The target is a LytTr DNA-binding domain-containing protein from Chitinophaga.

Target sequence: MEQPFLILAKDTTREMIERESIVYVTVLDKYIQIKLTDSRTLRVRTSLRQFEKHLPSELFLRIHKRYIVCIRHIKFVDMDVTMKTGDVLPISKEFKDAFLSHFCIF

Starting minibinder: MQNLNPEELEELLREVIAFARRGIRDGDEEFLEFLVRRMRGLAEHYGTARRYYYLRELIRLIEANQ

The two are predicted to dock like this:
Amino acid sequence: MEQPFLILAKDTTREMIERESIVYVTVLDKYIQIKLTDSRTLRVRTSLRQFEKHLPSELFLRIHKRYIVCIRHIKFVDMDVTMKTGDVLPISKEFKDAFLSHFCIF
Amino acid sequence: MQNLNPEELEELLREVIAFARRGIRDGDEEFLEFLVRRMRGLAEHYGTARRYYYLRELIRLIEANQ
């Protein structure tokens, strides 16, 4: 799906959000937190599983039960995943093999 | 990422603690190990007594729920 999201940004205004501007998505309690390339974090009352349905699978990968990342914004991967924004995110054993299968590794 | 200003860093540290409370609730040791590693890295990078306070609080929370 190529259509941008319309996401409530300040309780009264919905902002047009391009999928490519999303660095990663995490969940805390009942809210997902959508981290954007401009360093803002938007909060939406939904589940990570529900939101994931709207993300193109060739660009967004689940790395943890609490985290989805955009491939384009990954800086490097070691024990953890470091995004170009400097955010450091966990990669769990459950998701590690599937995550790595998306890359050519030497 | 550039260095966070004090308010941004404080919010990040509080978020790590919030995630830790959920990881404890869920018995998610792998996630808690990540959070400790993350908090330690932040303390080393910013190098202030405030960051060691949060590291100590995180460890205390984990130990209290063993």

All structures and binding outcomes here are computer predictions, not measurements.

The first design carries p.Glu30Asp/p.Phe31Tyr in the binder's second helix. Glu30 lies against the target's Ser92 and hydrogen-bonds to its Lys93 backbone, while Phe31 nestles among target His64, Arg66, Tyr67 and Pro90. Per the model, the pair probably lowers affinity sharply. No reliable bound structure emerges. A shorter acid may miss the backbone, or the added hydroxyl may crowd the ring's site, but the two effects cannot be separated.

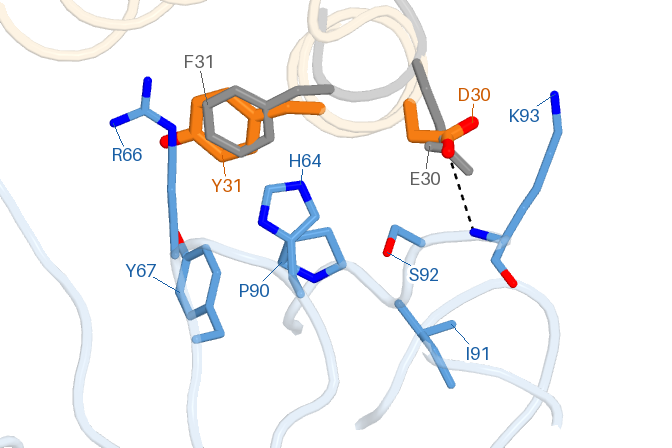
Binder p.Glu30Asp/p.Phe31Tyr near target His64, Arg66, Tyr67 and Lys93, with old side chains gray, new ones orange and target residues blue. Here and below, any dashes link polar atoms that lie close in one sampled model; the discussion ignores those that don't recur across predictions.

The starting design remains the incumbent, the best so far, and receives p.Met1Gln. The binder's first residue only grazes target Lys84 and Thr85. Here the mutation keeps predicted binding about steady. Glutamine merely brushes target Gly86, suggesting that this end contributes little, and it is not kept.

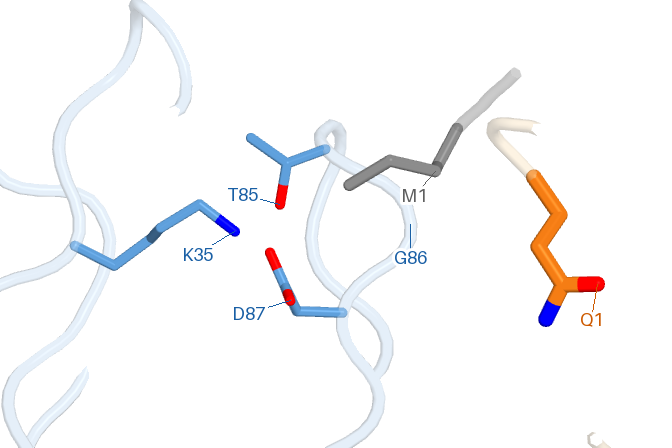
Binder p.Met1Gln near target Thr85, Gly86 and Asp87.

Next, p.Glu30Gly/p.Phe34Leu removes the side chain that reaches target Ser92 and Lys93, along with a second-helix ring resting on target Asp80, Val88, Leu89 and Pro90. Against the incumbent, this design likely loses heavily on predicted binding. The model cannot place it with confidence. Glycine tends to loosen helices and leucine covers less surface than phenylalanine, so either could be responsible.

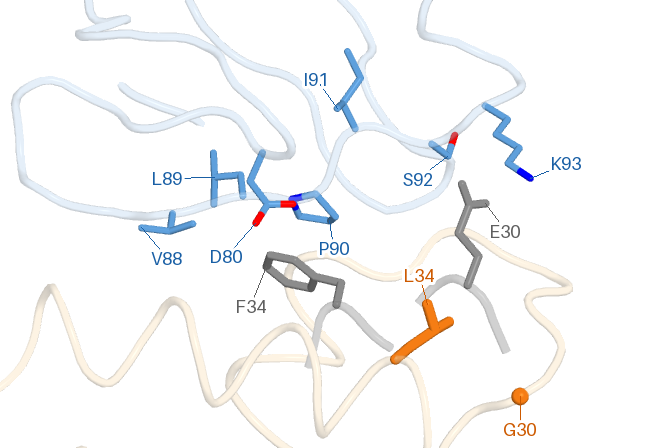
Binder p.Glu30Gly/p.Phe34Leu, laid onto the earlier design's pose, near target Asp80, Val88, Pro90 and Lys93.

In p.Phe19Leu/p.Ile59Val, first-helix Phe19 starts out against target Thr26, Leu28 and Arg66, whereas third-helix Ile59 has no lasting target contact. Introduced into the incumbent, the pair produces a large loss in computed binding. The bound arrangement becomes uncertain. Loss of the ring's broad face is the simpler explanation, though valine could also disturb the binder's own fold.

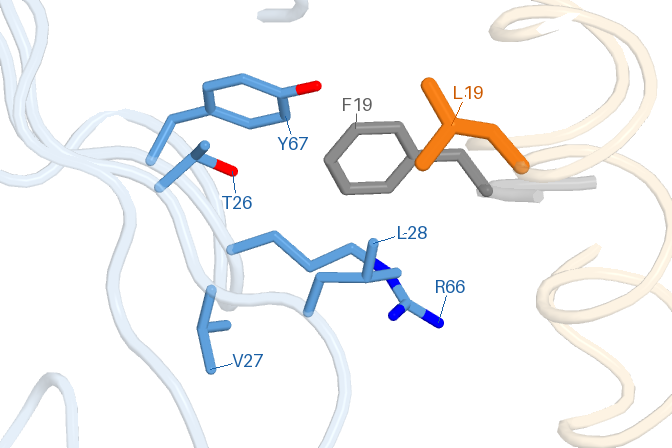
Binder p.Phe19Leu near target Thr26, Leu28 and Arg66.

The design p.Met1Val/p.Glu15Phe changes two lightly engaged binder residues: Met1 skims target Lys84 and Thr85, and first-helix Glu15 skims target Gln33. Relative to the incumbent, modelled binding deteriorates. Valine finds no regular partner, while the new ring settles against target Leu28 and Gln33. That added packing does not explain the loss, but it shows that a new contact is no guarantee of a better prediction.

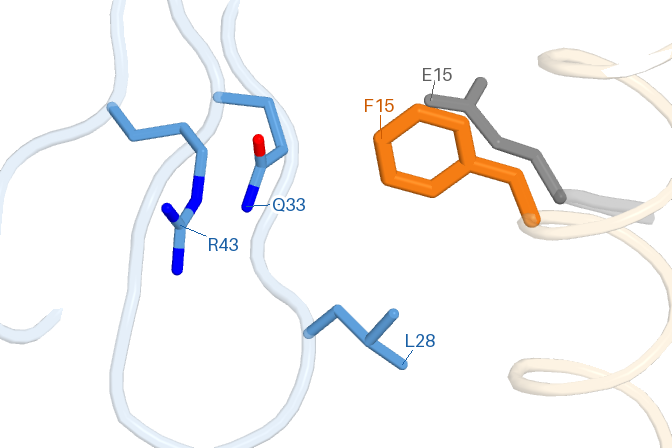
Binder p.Glu15Phe near target Leu28, Gln33 and Arg43.

With p.Phe31Ala, the binder ring lodged among target His64, Arg66, Tyr67 and Pro90 changes alone. The model indicates that affinity probably falls steeply, and it settles on no convincing complex. A methyl group presumably cannot span the rings and the flat arginine group that phenylalanine touches all at once.

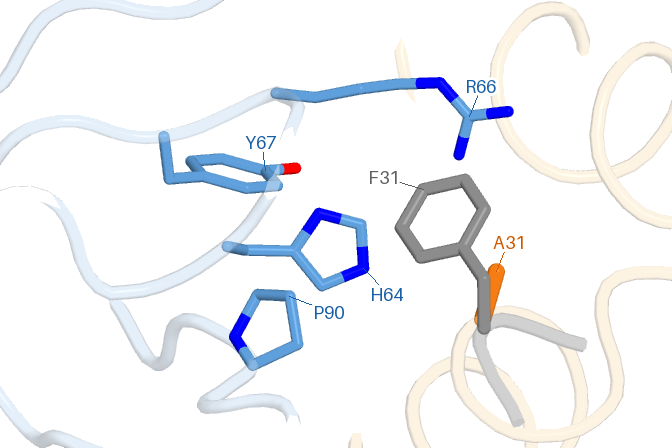
Binder p.Phe31Ala near target His64, Arg66, Tyr67 and Pro90.

The mutation p.Arg22Glu reverses a charge in the first helix, where Arg22 forms a salt bridge with target Asp29. Here the change raises predicted binding, and this design becomes the incumbent. Glu22 pairs with target Arg66, leans on target Leu28 and hydrogen-bonds to the Asp29 backbone. There are apparent costs: it sits near Asp29's negative charge, binder Arg25 now lies near the similarly positive Arg66, and binder Asp28 loses its bridge to target Lys65. The new interactions seem to outweigh these, so an existing salt bridge need not be a position's best use.

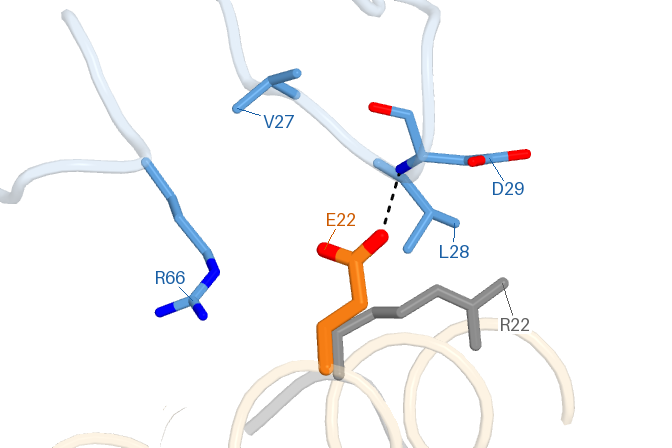
Binder p.Arg22Glu near target Leu28, Asp29 and Arg66.

On this background comes p.Met1Gln again, with binder Met1 now making no persistent target contact. Against the incumbent, it likely ties on modelled binding. Glutamine is equally unengaged, consistent with a terminus outside the interface, and methionine stays.

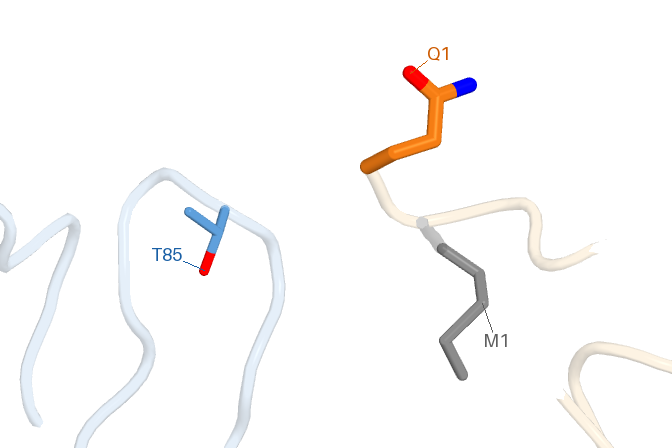
Binder p.Met1Gln near target Thr85, with the old binder laid onto the new pose.

The pair p.Leu55Tyr/p.Asn65Ala alters two third-helix residues, neither in regular contact with the target. Introduced into the incumbent, it produces essentially no net change in expected binding. The replacements also stay off the interface. Binder Asp28 regains its bridge to target Lys65 without evident benefit, and the pair is not carried forward.

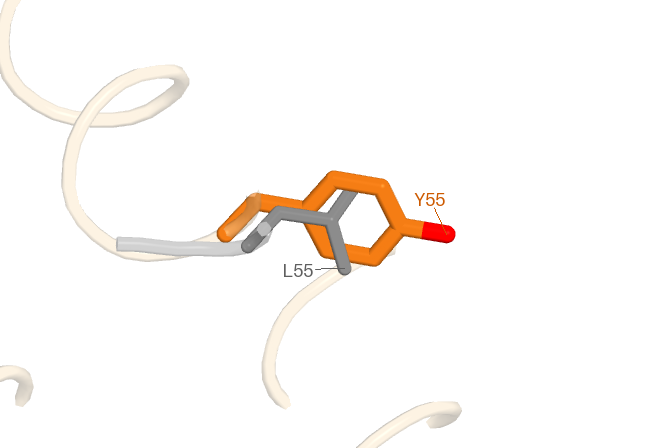
Binder p.Leu55Tyr, with no target residue close enough to draw.

In the second helix, p.Arg37Met replaces an arginine that rests on target Met79 and forms a salt bridge with target Asp80. Relative to the incumbent, predicted binding declines. Methionine holds neither contact, although elsewhere binder Glu15 gains a hydrogen bond to target Gln33. The positive tip probably anchors arginine here, which a long but neutral side chain cannot imitate.

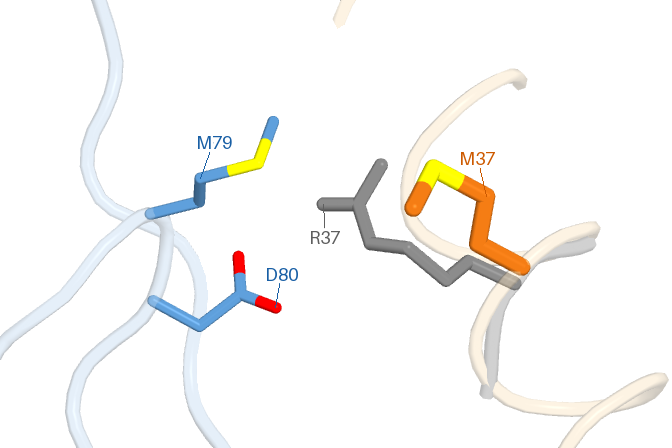
Binder p.Arg37Met near target Met79 and Asp80.

The design p.Arg51Ala/p.Leu55Tyr changes two third-helix positions with no sustained hold on the target. Per the model, it probably boosts affinity, and both mutations join Glu22 in the incumbent. Neither new residue engages the target, while binder Glu15 trades a salt bridge with target Arg43 for a hydrogen bond to target Gln33. These contacts do not clearly explain the gain; an effect on the binder's fold is possible. The earlier tie involving Tyr55 hints at a role for Ala51, but neither is tested alone.

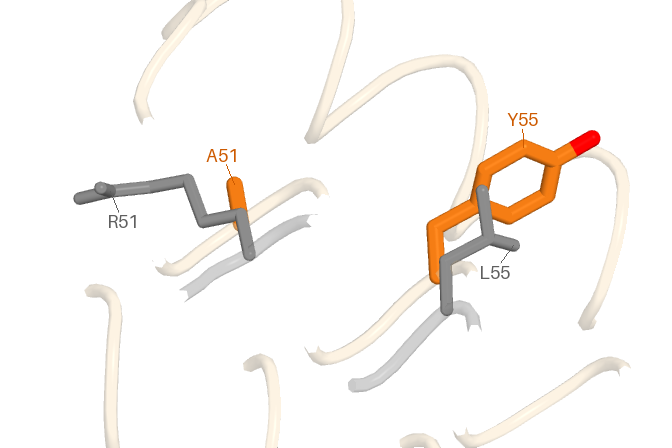
Binder p.Arg51Ala/p.Leu55Tyr, with no target residue near enough to show.

Next, p.Phe31Trp enlarges the binder ring that meets target His64, Arg66, Tyr67 and Pro90. Here the mutation greatly lowers computed binding. Tryptophan touches the same residues, but binder Asp26 loses its bridge to target Lys65, and binder Arg25 no longer sits near Arg66. The bulkier ring may shift the neighboring interface. Together with the alanine result, this suggests a site closely matched to phenylalanine's size.

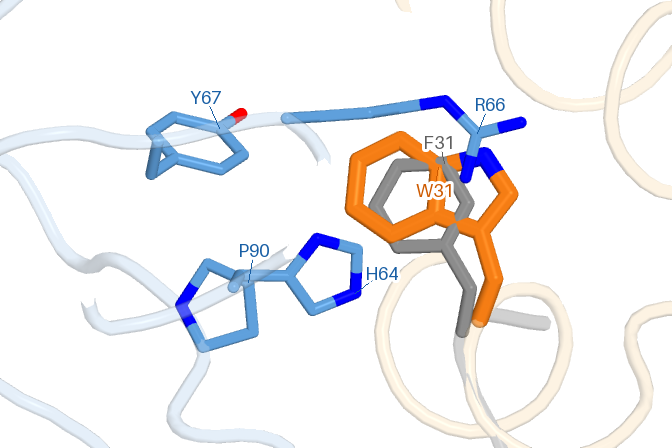
Binder p.Phe31Trp near target His64, Arg66, Tyr67 and Pro90.

The mutation p.Glu30Leu changes only the binder glutamate that touches target Ser92 and bonds to the target's Lys93 backbone. Against the incumbent, it likely loses on predicted binding by a wide margin. Leucine makes no stable contact, and binder Phe31 loses touch with target Tyr67. Glutamate's hydrogen bond, which leucine's side chain cannot form, may help seat this end of the helix.

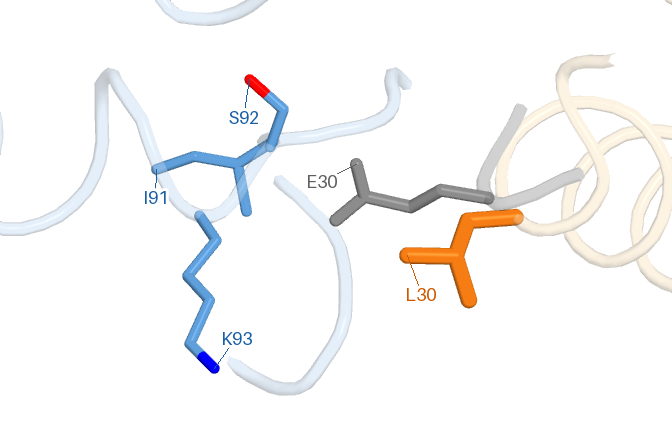
Binder p.Glu30Leu near target Ile91, Ser92 and Lys93.

In the loop between the binder's first two helices, p.Asp28Met replaces an acid that pairs with target Arg66 and, in some structures, Lys65. Introduced into the incumbent, it produces a loss in modelled binding. Methionine lies along both basic residues, but binder Phe19 parts from Arg66 and binder Asp26 loses its bridge to Lys65. Nonpolar contact appears to be a poor substitute for negative charge at this positive patch.

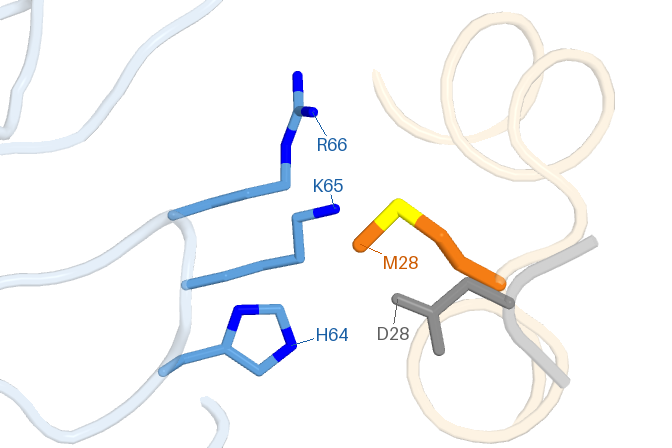
Binder p.Asp28Met near target His64, Lys65 and Arg66.

The pair p.Phe19Ile/p.Glu30Asp alters the binder ring now resting on target Leu28 and Arg66, and shortens the acid reaching target Ser92 and Lys93. Relative to the incumbent, expected binding deteriorates severely. Ile19 only grazes target Leu28 and Tyr67, Asp30 has no dependable partner, and binder Arg38 leaves target Val88. Either mutation could account for the loss, though aspartate's missing contacts suggest that position 30 needs reach as well as polarity.

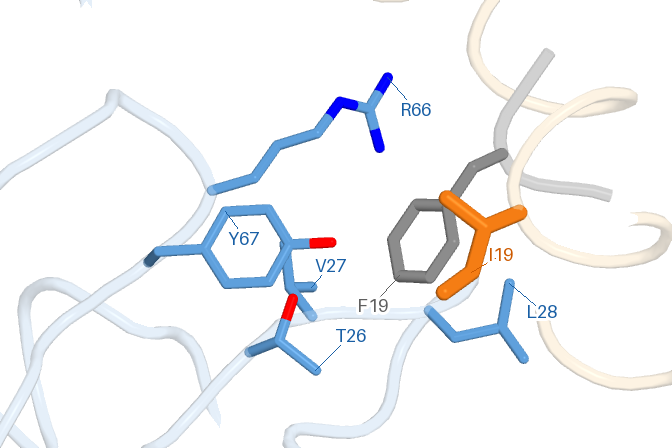
Binder p.Phe19Ile near target Leu28, Arg66 and Tyr67.

With p.Glu22Asp/p.Phe34Tyr, the binder acid engaging target Leu28, Asp29 and Arg66 is shortened, and the ring covering target Asp80, Val88, Leu89 and Pro90 gains a hydroxyl. Per the model, affinity probably drops a long way. Asp22 retains only the bond to Asp29's backbone, while Tyr34 exchanges packing against Val88 for a hydrogen bond to its backbone. Binder Phe19, Asp26 and Arg38 also lose target Arg66, Lys65 and Val88, respectively. Shorter reach, a displaced ring or both may unsettle the interface.

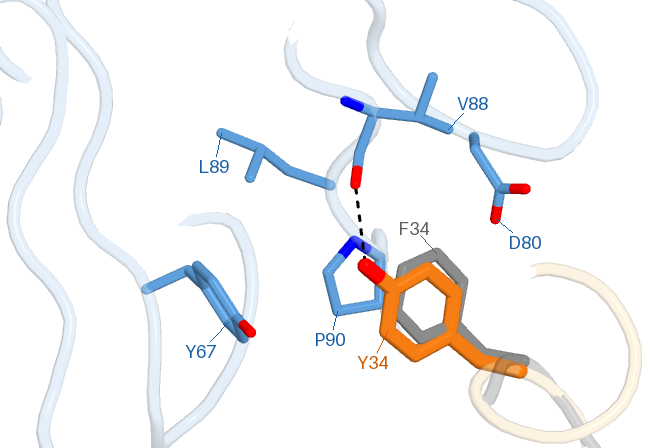
Binder p.Phe34Tyr near target Asp80, Val88, Leu89 and Pro90.

The best design of the series is p.Arg22Glu/p.Arg51Ala/p.Leu55Tyr, which has a confidently modelled interface and is predicted to bind far better than the start.

Final sequence: MQNLNPEELEELLREVIAFAREGIRDGDEEFLEFLVRRMRGLAEHYGTARAYYYYRELIRLIEANQ

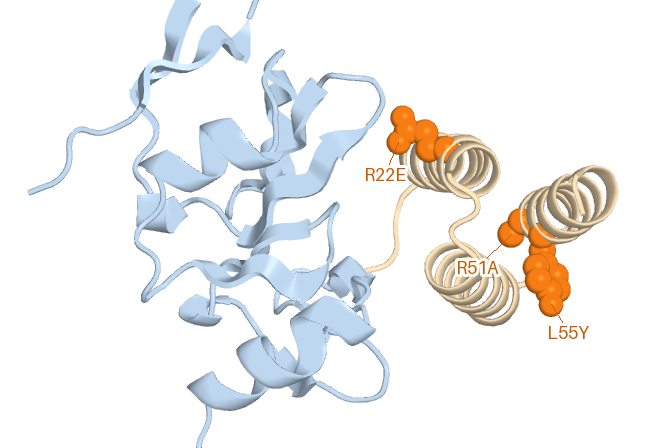
The whole final complex, with the target pale blue, the binder pale orange and side chains that differ from the start as orange spheres.

The predictions favor a binder whose first two helices present aromatic rings bordered by acids. Phenylalanine is best supported at binder position 31, against target His64, Arg66, Tyr67 and Pro90. It also looks preferable at 19, over target Leu28 and Arg66, and at 34, over target Val88 to Pro90, though that evidence comes from paired mutations. Around these rings, the model favors glutamate at 22 and aspartate at 28, which join binder Asp26 in facing the target's basic Lys65 and Arg66 patch. It also prefers glutamate at 30 to reach the target's Lys93 backbone, and arginine at 37 to meet target Asp80.

Away from the interface, binder Ala51 and Tyr55 are favored together for reasons that remain unclear, and position 1 tolerates glutamine. The predictions argue against resizing the interface rings, shortening the glutamates at 22 and 30, or replacing the charged side chains at 28, 30 and 37 with nonpolar ones.